User: An exposed tyrosine sits on a strand amid acidic loops in my target, the DUF1292 domain-containing protein from Bacillaceae.

Target sequence: MSKPLELDGAKVLVFTKNDTTKLLMVFEEEEGSPREVPITALAIAEYDNDDRFYLFLCDKDWEVQADYLFDSVEESMHFAAKEFGIFEKEWSV

Starting antibody Fv: VH: QVQLQESGPGLVAPSQSLSITCTVSGFSLRFFEVNWVRQPPGKGLEWLGMISGLDTTGYNSALKSRLSISKDNSKSQVFLKMNSLHTDDTARYYCARLKHRAMAYWGQGTTLTVSS VL: DIVLTQSPASLSASVGETVTITCRASGNIGISLAWYQQKQGKSPQLLVYSASRLADGVPSRFSGSGSGTQYSLKINSLQPEDFGSYYCQHSFNTPFTFGGGTKLEIK

The predicted pose of the binder on its target:
């Protein structure tokens, strides 16, 4: 399992396994034809000169499909636990 | 497919209020931020404000006393309200969805004319 | 509030030329800068996000660069369909702001 070092230009601080057998959610998106976009991993990342933290919702290829912005890593992890059932043990550095 | 469509009153008198609705499809407002942008005739783009998937809002500093953005996730609608209209509020009003911290999907816009 | 200053305000160029449009931020916005193209009578379209990443479907003759306070959009081998207006926009923090725009005319 390789660590994503950077996502969408932000430094990854912590991340989950990217496991296609454990879907966190599925976005439905149509560009030309209907397609599902499964979310299989989360990451928390920080941009240079920004003291806020992004929770990235990623697909199997670590492409960022959605994000949420929080004032702290703790708030990001709390949201991940509440919305996706992702708890402390599932985060890697 | 991701779509956004603005609908509004078209013509409004000065000092009245504006209410424009952005109806979205192909994505959930629970997860994606929507921004509002306007463009006066012959002029550039002006950011008005946003509402996030978590219901947080941000507003253009010069306009924030007159702006309110809200949404109804179940109806897939975002609402822009602006009070105390002036003739220089005449513009085309757009809603747009963020992806990668940029406005990746835009509505076609709706024109507001503020005139007596 | 971060102010974005675009230059030039207008530009004429021939098909096949390379042009560069610049955007300067009044404060450090890192890579949180996007570029949009707007053709006459149409909605804006995203060209570049995160300063240098091309949006889906954007031709590779477009490229963005920069970080901090200085950014550029470069169009190599200008095509007739490239005429229109170009805007930079930052998403570092609210309020977001747009640059004043650059009108590109093809001659």
């Amino acid at each position: 399992m390789s660590k994503p070092l950077e996502l969408d230009g932000a430094k990854v601080l912590v991340f989950t396994k990217n496991d296609t057998t454990k879907l966190l959610m599925v976005f439905e998106e149509e560009e030309g034809s209907p397609r599902e976009v499964p979310i299989t991993a989360l990451a928390i990342a920080e941009y240079d000169n920004d003291d806020r933290f992004y929770l990235f919702l990623c697909d199997k290829d670590w492409e960022v499909q959605a994000d949420y912005l929080f004032d702290s890593v703790e708030e990001s992890m709390h949201f991940a636990a509440k919305e996706f059932g992702i708890f402390e043990k599932e985060w890697s550095v | 497919q991701v779509q956004l469509q603005e609908s509004g009153p078209g013509l409004v008198a000065p000092s009245q209020s504006l209410s424009i609705t952005c109806t979205v499809s192909g994505f959930s407002l629970r997860f994606f931020e929507v921004n509002w942008v306007r463009q006066p005739p012959g002029k550039g783009l002006e950011w008005l404000g946003m509402i996030s998937g978590l219901d947080t809002t941000g507003y253009n500093s010069a306009l924030k006393s007159r702006l309110s953005i809200s949404k109804d996730n179940s109806k897939s609608q975002v609402f822009l309200k602006m009070n105390s209209l002036h003739t220089d509020d005449t513009a085309r009003y757009y809603c747009a969805r963020l992806k990668h911290r940029a406005m990746a999907y835009w509505g076609q816009g709706t024109t507001l004319t503020v005139s007596s | 509030d971060i102010v974005l200053t675009q230059s030039p305000a207008s530009l004429s160029a021939s098909v096949g030329e390379t042009v560069t449009i610049t955007c300067r931020a009044s404060g450090n916005i890192g890579i949180s800068l996007a570029w949009y193209q707007q053709k006459q009578g149409k909605s804006p379209q995203l060209l570049v996000y995160s300063a240098s990443r091309l949006a889906d479907g954007v031709p590779s003759r477009f490229s963005g660069s920069g970080s901090g306070t200085q950014y550029s959009l470069k169009i190599n081998s200008l095509q007739p369909e490239d005429f229109g207006s170009y805007y930079c926009q930052h998403s570092f923090n609210t309020p977001f702001t747009f640059g004043g725009g650059t009108k590109l005319e093809i001659k």

How does the antibody meet that tyrosine?

Expert: Target Y68 lies against heavy-chain F31 and L54, while the light chain reaches loops around target D8 and D50. Numbering is sequential along each chain. All structures and binding effects here are computed, not measured.

User: What does heavy-chain R101A do?

Expert: The arginine rests against target Y47 and Y54, hydrogen-bonding to the latter. Computed binding goes down sharply with alanine, and no reliable pose emerges. A methyl group probably cannot reach those rings, so the starting design remains the baseline.

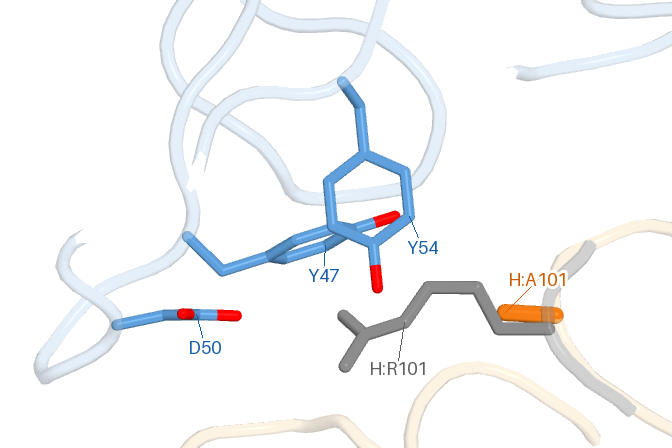
Heavy-chain R101A is overlaid on the earlier pose, with the old side chain gray, the new orange, and target Y47, D50 and Y54 blue. Dashes in these pictures mark polar contacts in a single prediction; the text counts only contacts that most of the models share.

User: And heavy-chain F31H?

Expert: The phenylalanine contacts target M25 and Y68. This candidate is less likely to bind, by the model. Its placement is uncertain, but histidine may be too polar for that greasy patch.

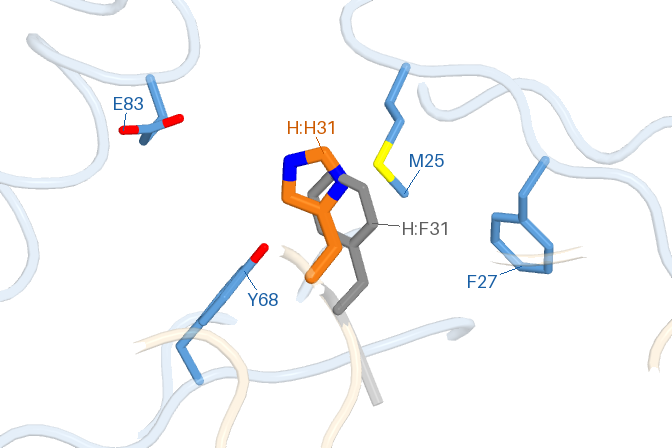
Heavy-chain F31H appears with target M25, F27, Y68 and E83.

User: What about heavy-chain L54M?

Expert: The leucine nestles among target Y68, F70 and F79. Computed binding goes down, with no dependable pose. Branched leucine plausibly fits these rings better than flexible methionine.

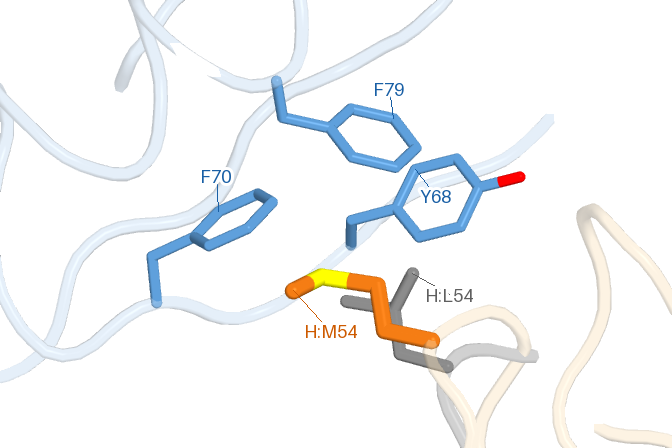
Heavy-chain L54M is shown beside target Y68, F70 and F79.

User: How does light-chain F92M fare?

Expert: The phenylalanine leans on target D50 and has a backbone hydrogen bond with target R52. Computed binding holds level, so the baseline stays. Methionine keeps both contacts and adds target N49, though heavy-chain links to target E83 and Q65 disappear. The ring seems dispensable.

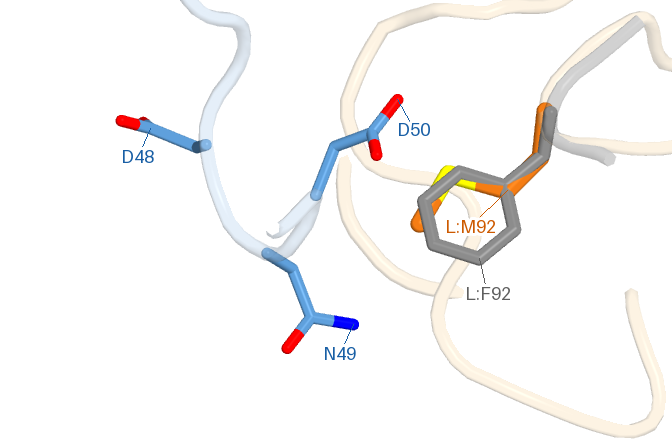
Light-chain F92M appears with target D48, N49 and D50.

User: And light-chain N93R?

Expert: The asparagine only grazes target R52. Computed binding goes up, and this candidate becomes the baseline. Arginine forms salt bridges with target D50 and D51, which probably outweigh repulsion from lying against positive target R52.

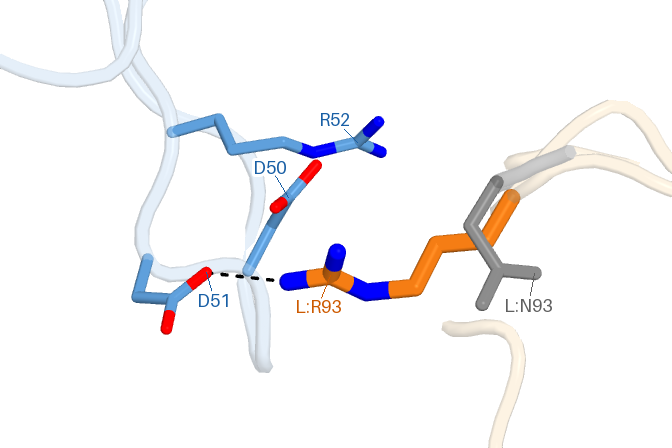
Light-chain N93R is shown with target D50, D51 and R52.

User: What does light-chain R93T do there?

Expert: It removes the arginine bridging those aspartates. The candidate is far less likely to bind, by the model, and cannot be placed reliably. Short, neutral threonine presumably lacks the reach and charge this loop favors.

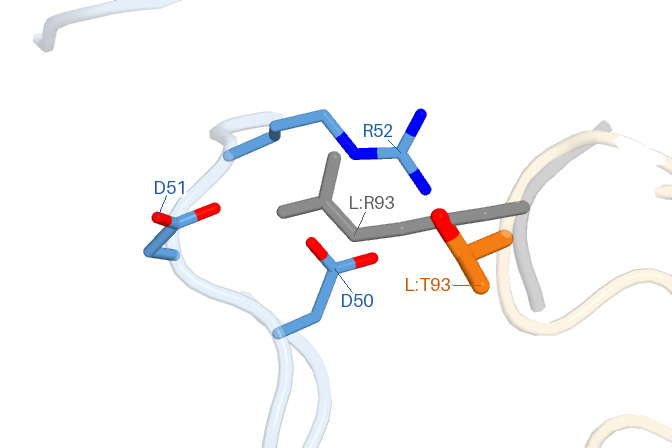
Light-chain R93T appears beside target D50, D51 and R52.

User: How about heavy-chain R101V?

Expert: This replaces the arginine against target Y47 and Y54. Computed binding goes down steeply, leaving no trustworthy pose. Like alanine, valine probably offers too little length and no side-chain hydrogen bonding.

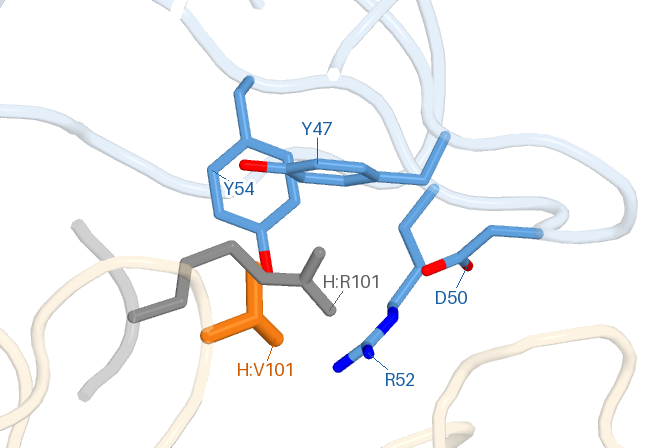
Heavy-chain R101V is shown with target Y47, D50, R52 and Y54.

User: What if heavy-chain G26T and light-chain F92Y come together?

Expert: The glycine skims target E28, E29 and E30, while the phenylalanine now contacts target N49, D50 and R52. Computed binding goes down sharply. With paired mutations and no settled pose, this candidate cannot show which is responsible.

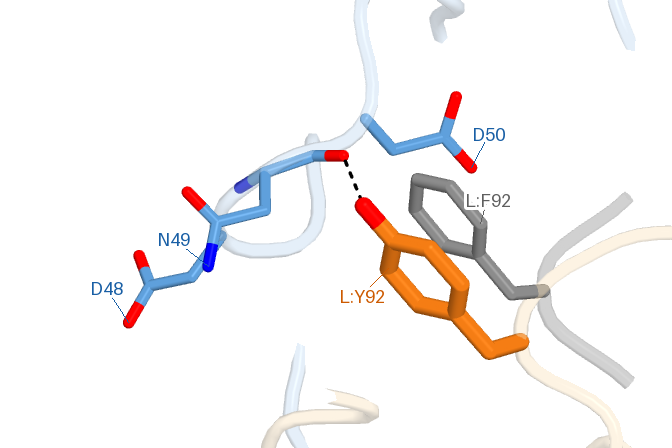
Light-chain F92Y appears beside target D48, N49 and D50.

User: And light-chain Y49R?

Expert: This framework tyrosine brushes target D8. Computed binding is essentially unchanged, and the baseline stands. The pose shifts, yet arginine only grazes target D8 and V64. Merely placing a positive charge near an acid seems insufficient.

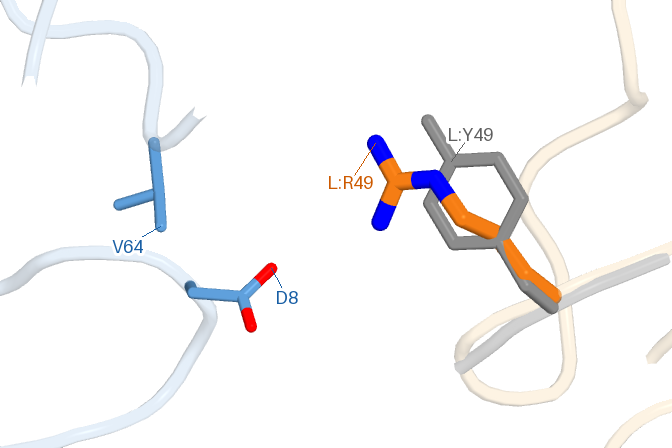
Light-chain Y49R is shown near target D8 and V64, with the old binder overlaid on the new pose.

User: What happens with light-chain R53P?

Expert: In the baseline, this arginine has only glancing contact with target D8. Computed binding stays about level, so proline is not kept. It makes no lasting contact, and heavy-chain R97 loses its salt bridge to target E29. The replaced arginine apparently contributes little here.

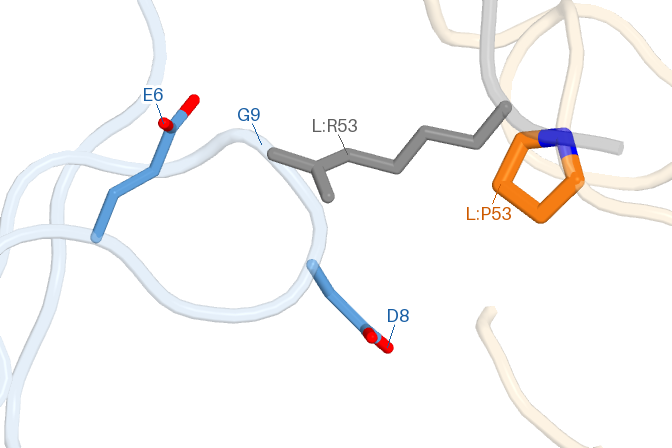
Light-chain R53P appears with target E6, D8 and G9.

User: And light-chain F92Y alone?

Expert: The phenylalanine again starts against target N49, D50 and R52. This candidate is much less likely to bind, by the model, so tyrosine alone could explain the earlier pair's result. No pose is reliable, but since methionine is tolerated, the added hydroxyl may crowd the loop or lack a partner.

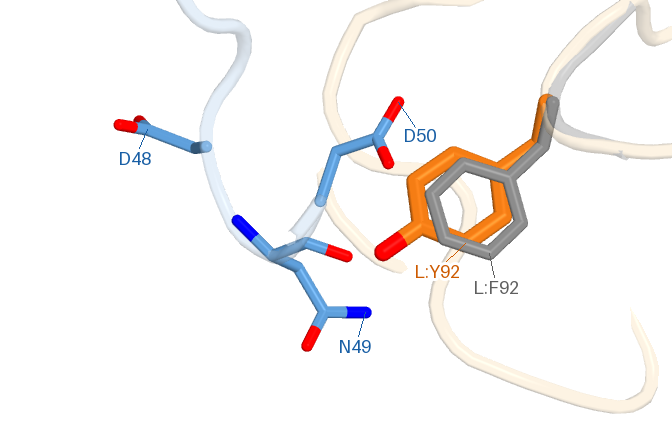
Light-chain F92Y is overlaid on the earlier pose beside target D48, N49 and D50.

User: What about light-chain N28E?

Expert: The asparagine touches target N49 and shares a backbone hydrogen bond with it. Computed binding hardly moves, and the baseline stays. Glutamate retains only a faint contact, suggesting that bond matters little.

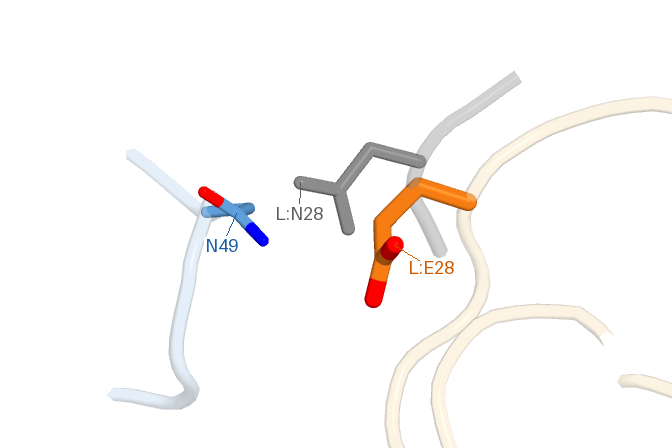
Light-chain N28E is shown with target N49.

User: How does heavy-chain A104S do?

Expert: The alanine has no persistent target contact. Computed binding goes up, and serine joins the baseline. It also stays off the target, although heavy-chain F31 now reaches target L57 and heavy-chain Y105 reaches target E31. An effect on loop shape is possible, but the contacts do not settle the cause.

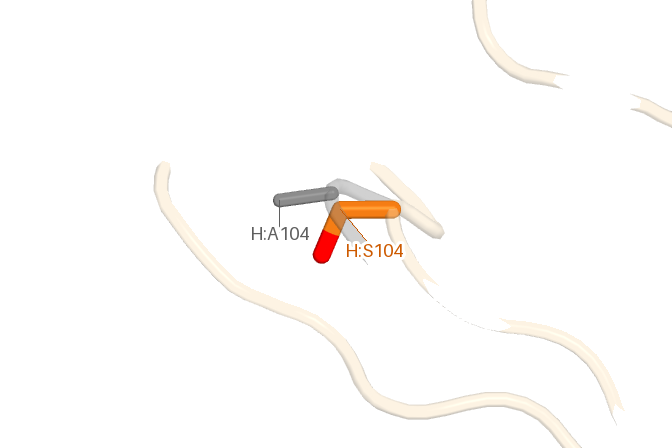
Heavy-chain A104S appears with no target residue near enough to draw.

User: And light-chain S32L with light-chain R53K?

Expert: The serine makes no stable contact, and the arginine now just brushes target G9. The candidate is more likely to bind, by the model, so both mutations enter the baseline. Leucine covers target Y47, while lysine salt-bridges target E6 and rests on target D8. Heavy-chain R101 trades target Y47 for a salt bridge with target D67. Added packing and charge pairing may both help, but neither mutation is isolated.

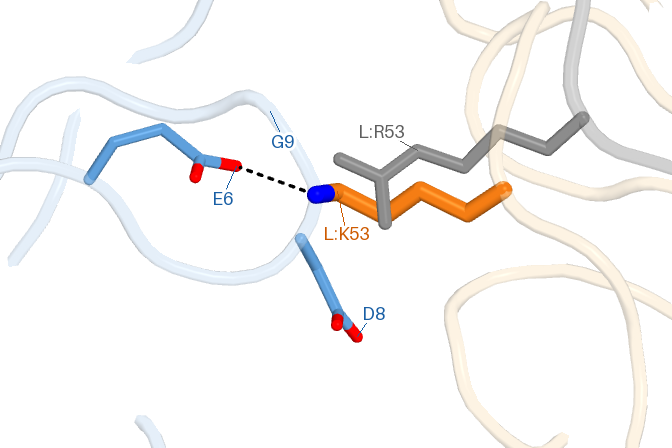
Light-chain R53K is shown with target E6, D8 and G9.

User: What about heavy-chain K99L with light-chain L32W?

Expert: The lysine hydrogen-bonds to target Q65, and the leucine covers target Y47. Computed binding goes down steeply. In a shifted pose, the new leucine meets target F27 and tryptophan meets target Y47 and Y54, while light-chain contacts to target D8, G9 and N49 are lost. Tryptophan's bulk, lysine's missing hydrogen bond, or both could be responsible.

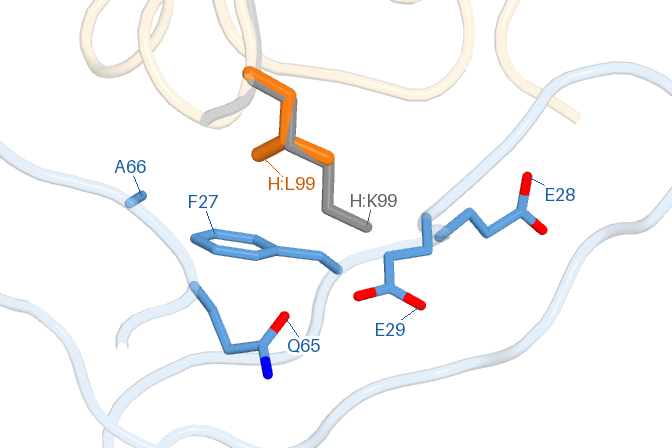
Heavy-chain K99L appears near target F27, E29 and Q65, with the old binder overlaid on the new pose.

User: And light-chain N28F?

Expert: The asparagine still touches and bonds with target N49. The candidate is about as likely to bind, by the model, and is not adopted. Phenylalanine lies against target D48 and N49. With glutamate also tolerated, this position looks permissive.

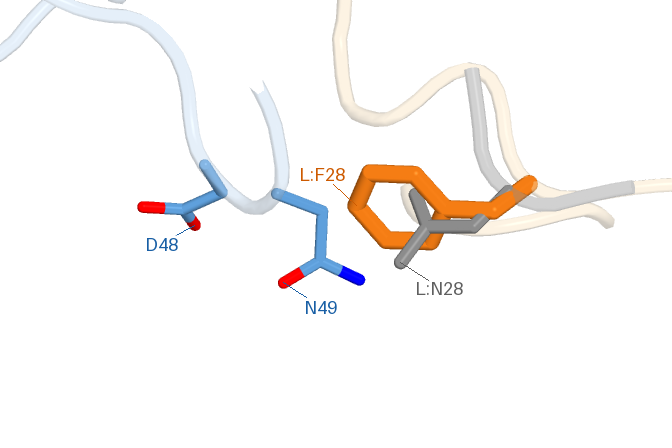
Light-chain N28F is shown beside target D48 and N49.

User: How do light-chain L32I and S50P fare together?

Expert: The leucine sits on target Y47, and the serine hydrogen-bonds to the backbone of target D8. Computed binding goes down sharply. Isoleucine keeps the tyrosine contact, proline touches target D8 without that bond, and light-chain K53 switches its salt bridge from target E6 to D8. The lost bond, a stiffened loop or isoleucine's different branching could each contribute.

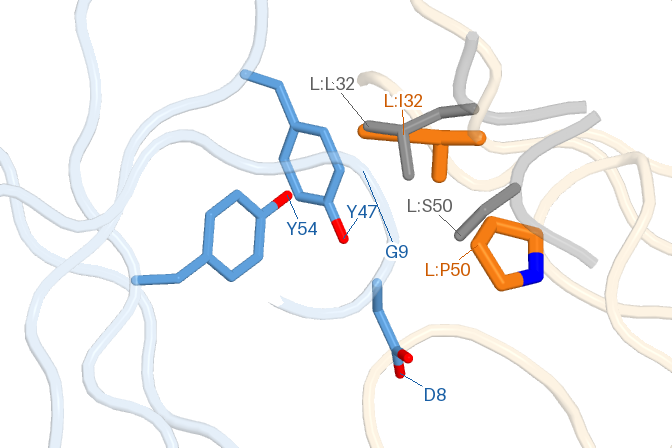
Light-chain S50P and L32I appear with target D8, G9, Y47 and Y54.

User: Which design comes out best overall?

Expert: It is the baseline carrying heavy-chain A104S and light-chain S32L, R53K and N93R. Its computed binding is far above the start's, and its interface is confidently predicted.

Final sequence: VH: QVQLQESGPGLVAPSQSLSITCTVSGFSLRFFEVNWVRQPPGKGLEWLGMISGLDTTGYNSALKSRLSISKDNSKSQVFLKMNSLHTDDTARYYCARLKHRAMSYWGQGTTLTVSS VL: DIVLTQSPASLSASVGETVTITCRASGNIGILLAWYQQKQGKSPQLLVYSASKLADGVPSRFSGSGSGTQYSLKINSLQPEDFGSYYCQHSFRTPFTFGGGTKLEIK

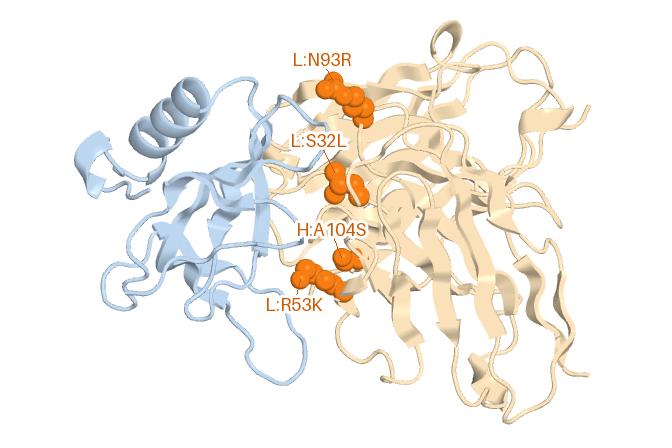
The whole complex shows the target in pale blue, the binder in pale orange, and mutated side chains as orange spheres.

User: So what does this target want from a binder?

Expert: The predictions favor hydrophobic side chains on its aromatic patches: heavy-chain F31 and L54 around target Y68, heavy-chain F32 on target F27, and light-chain L32 on target Y47. They also favor long, positive side chains that reach its acids, especially light-chain R93 at target D50 and D51, and heavy-chain R101 at target D67 beside Y54. Light-chain K53 fits that pattern, though its gain is inseparable from light-chain L32. Heavy-chain S104 appears to help indirectly.

They argue against short residues at heavy-chain 101 or light-chain 93, histidine at heavy-chain 31, methionine at heavy-chain 54, and tyrosine at light-chain 92. More tentatively, since the evidence comes from paired mutations, they favor keeping leucine at light-chain 32 and the hydrogen-bonding side chains of heavy-chain K99 and light-chain S50.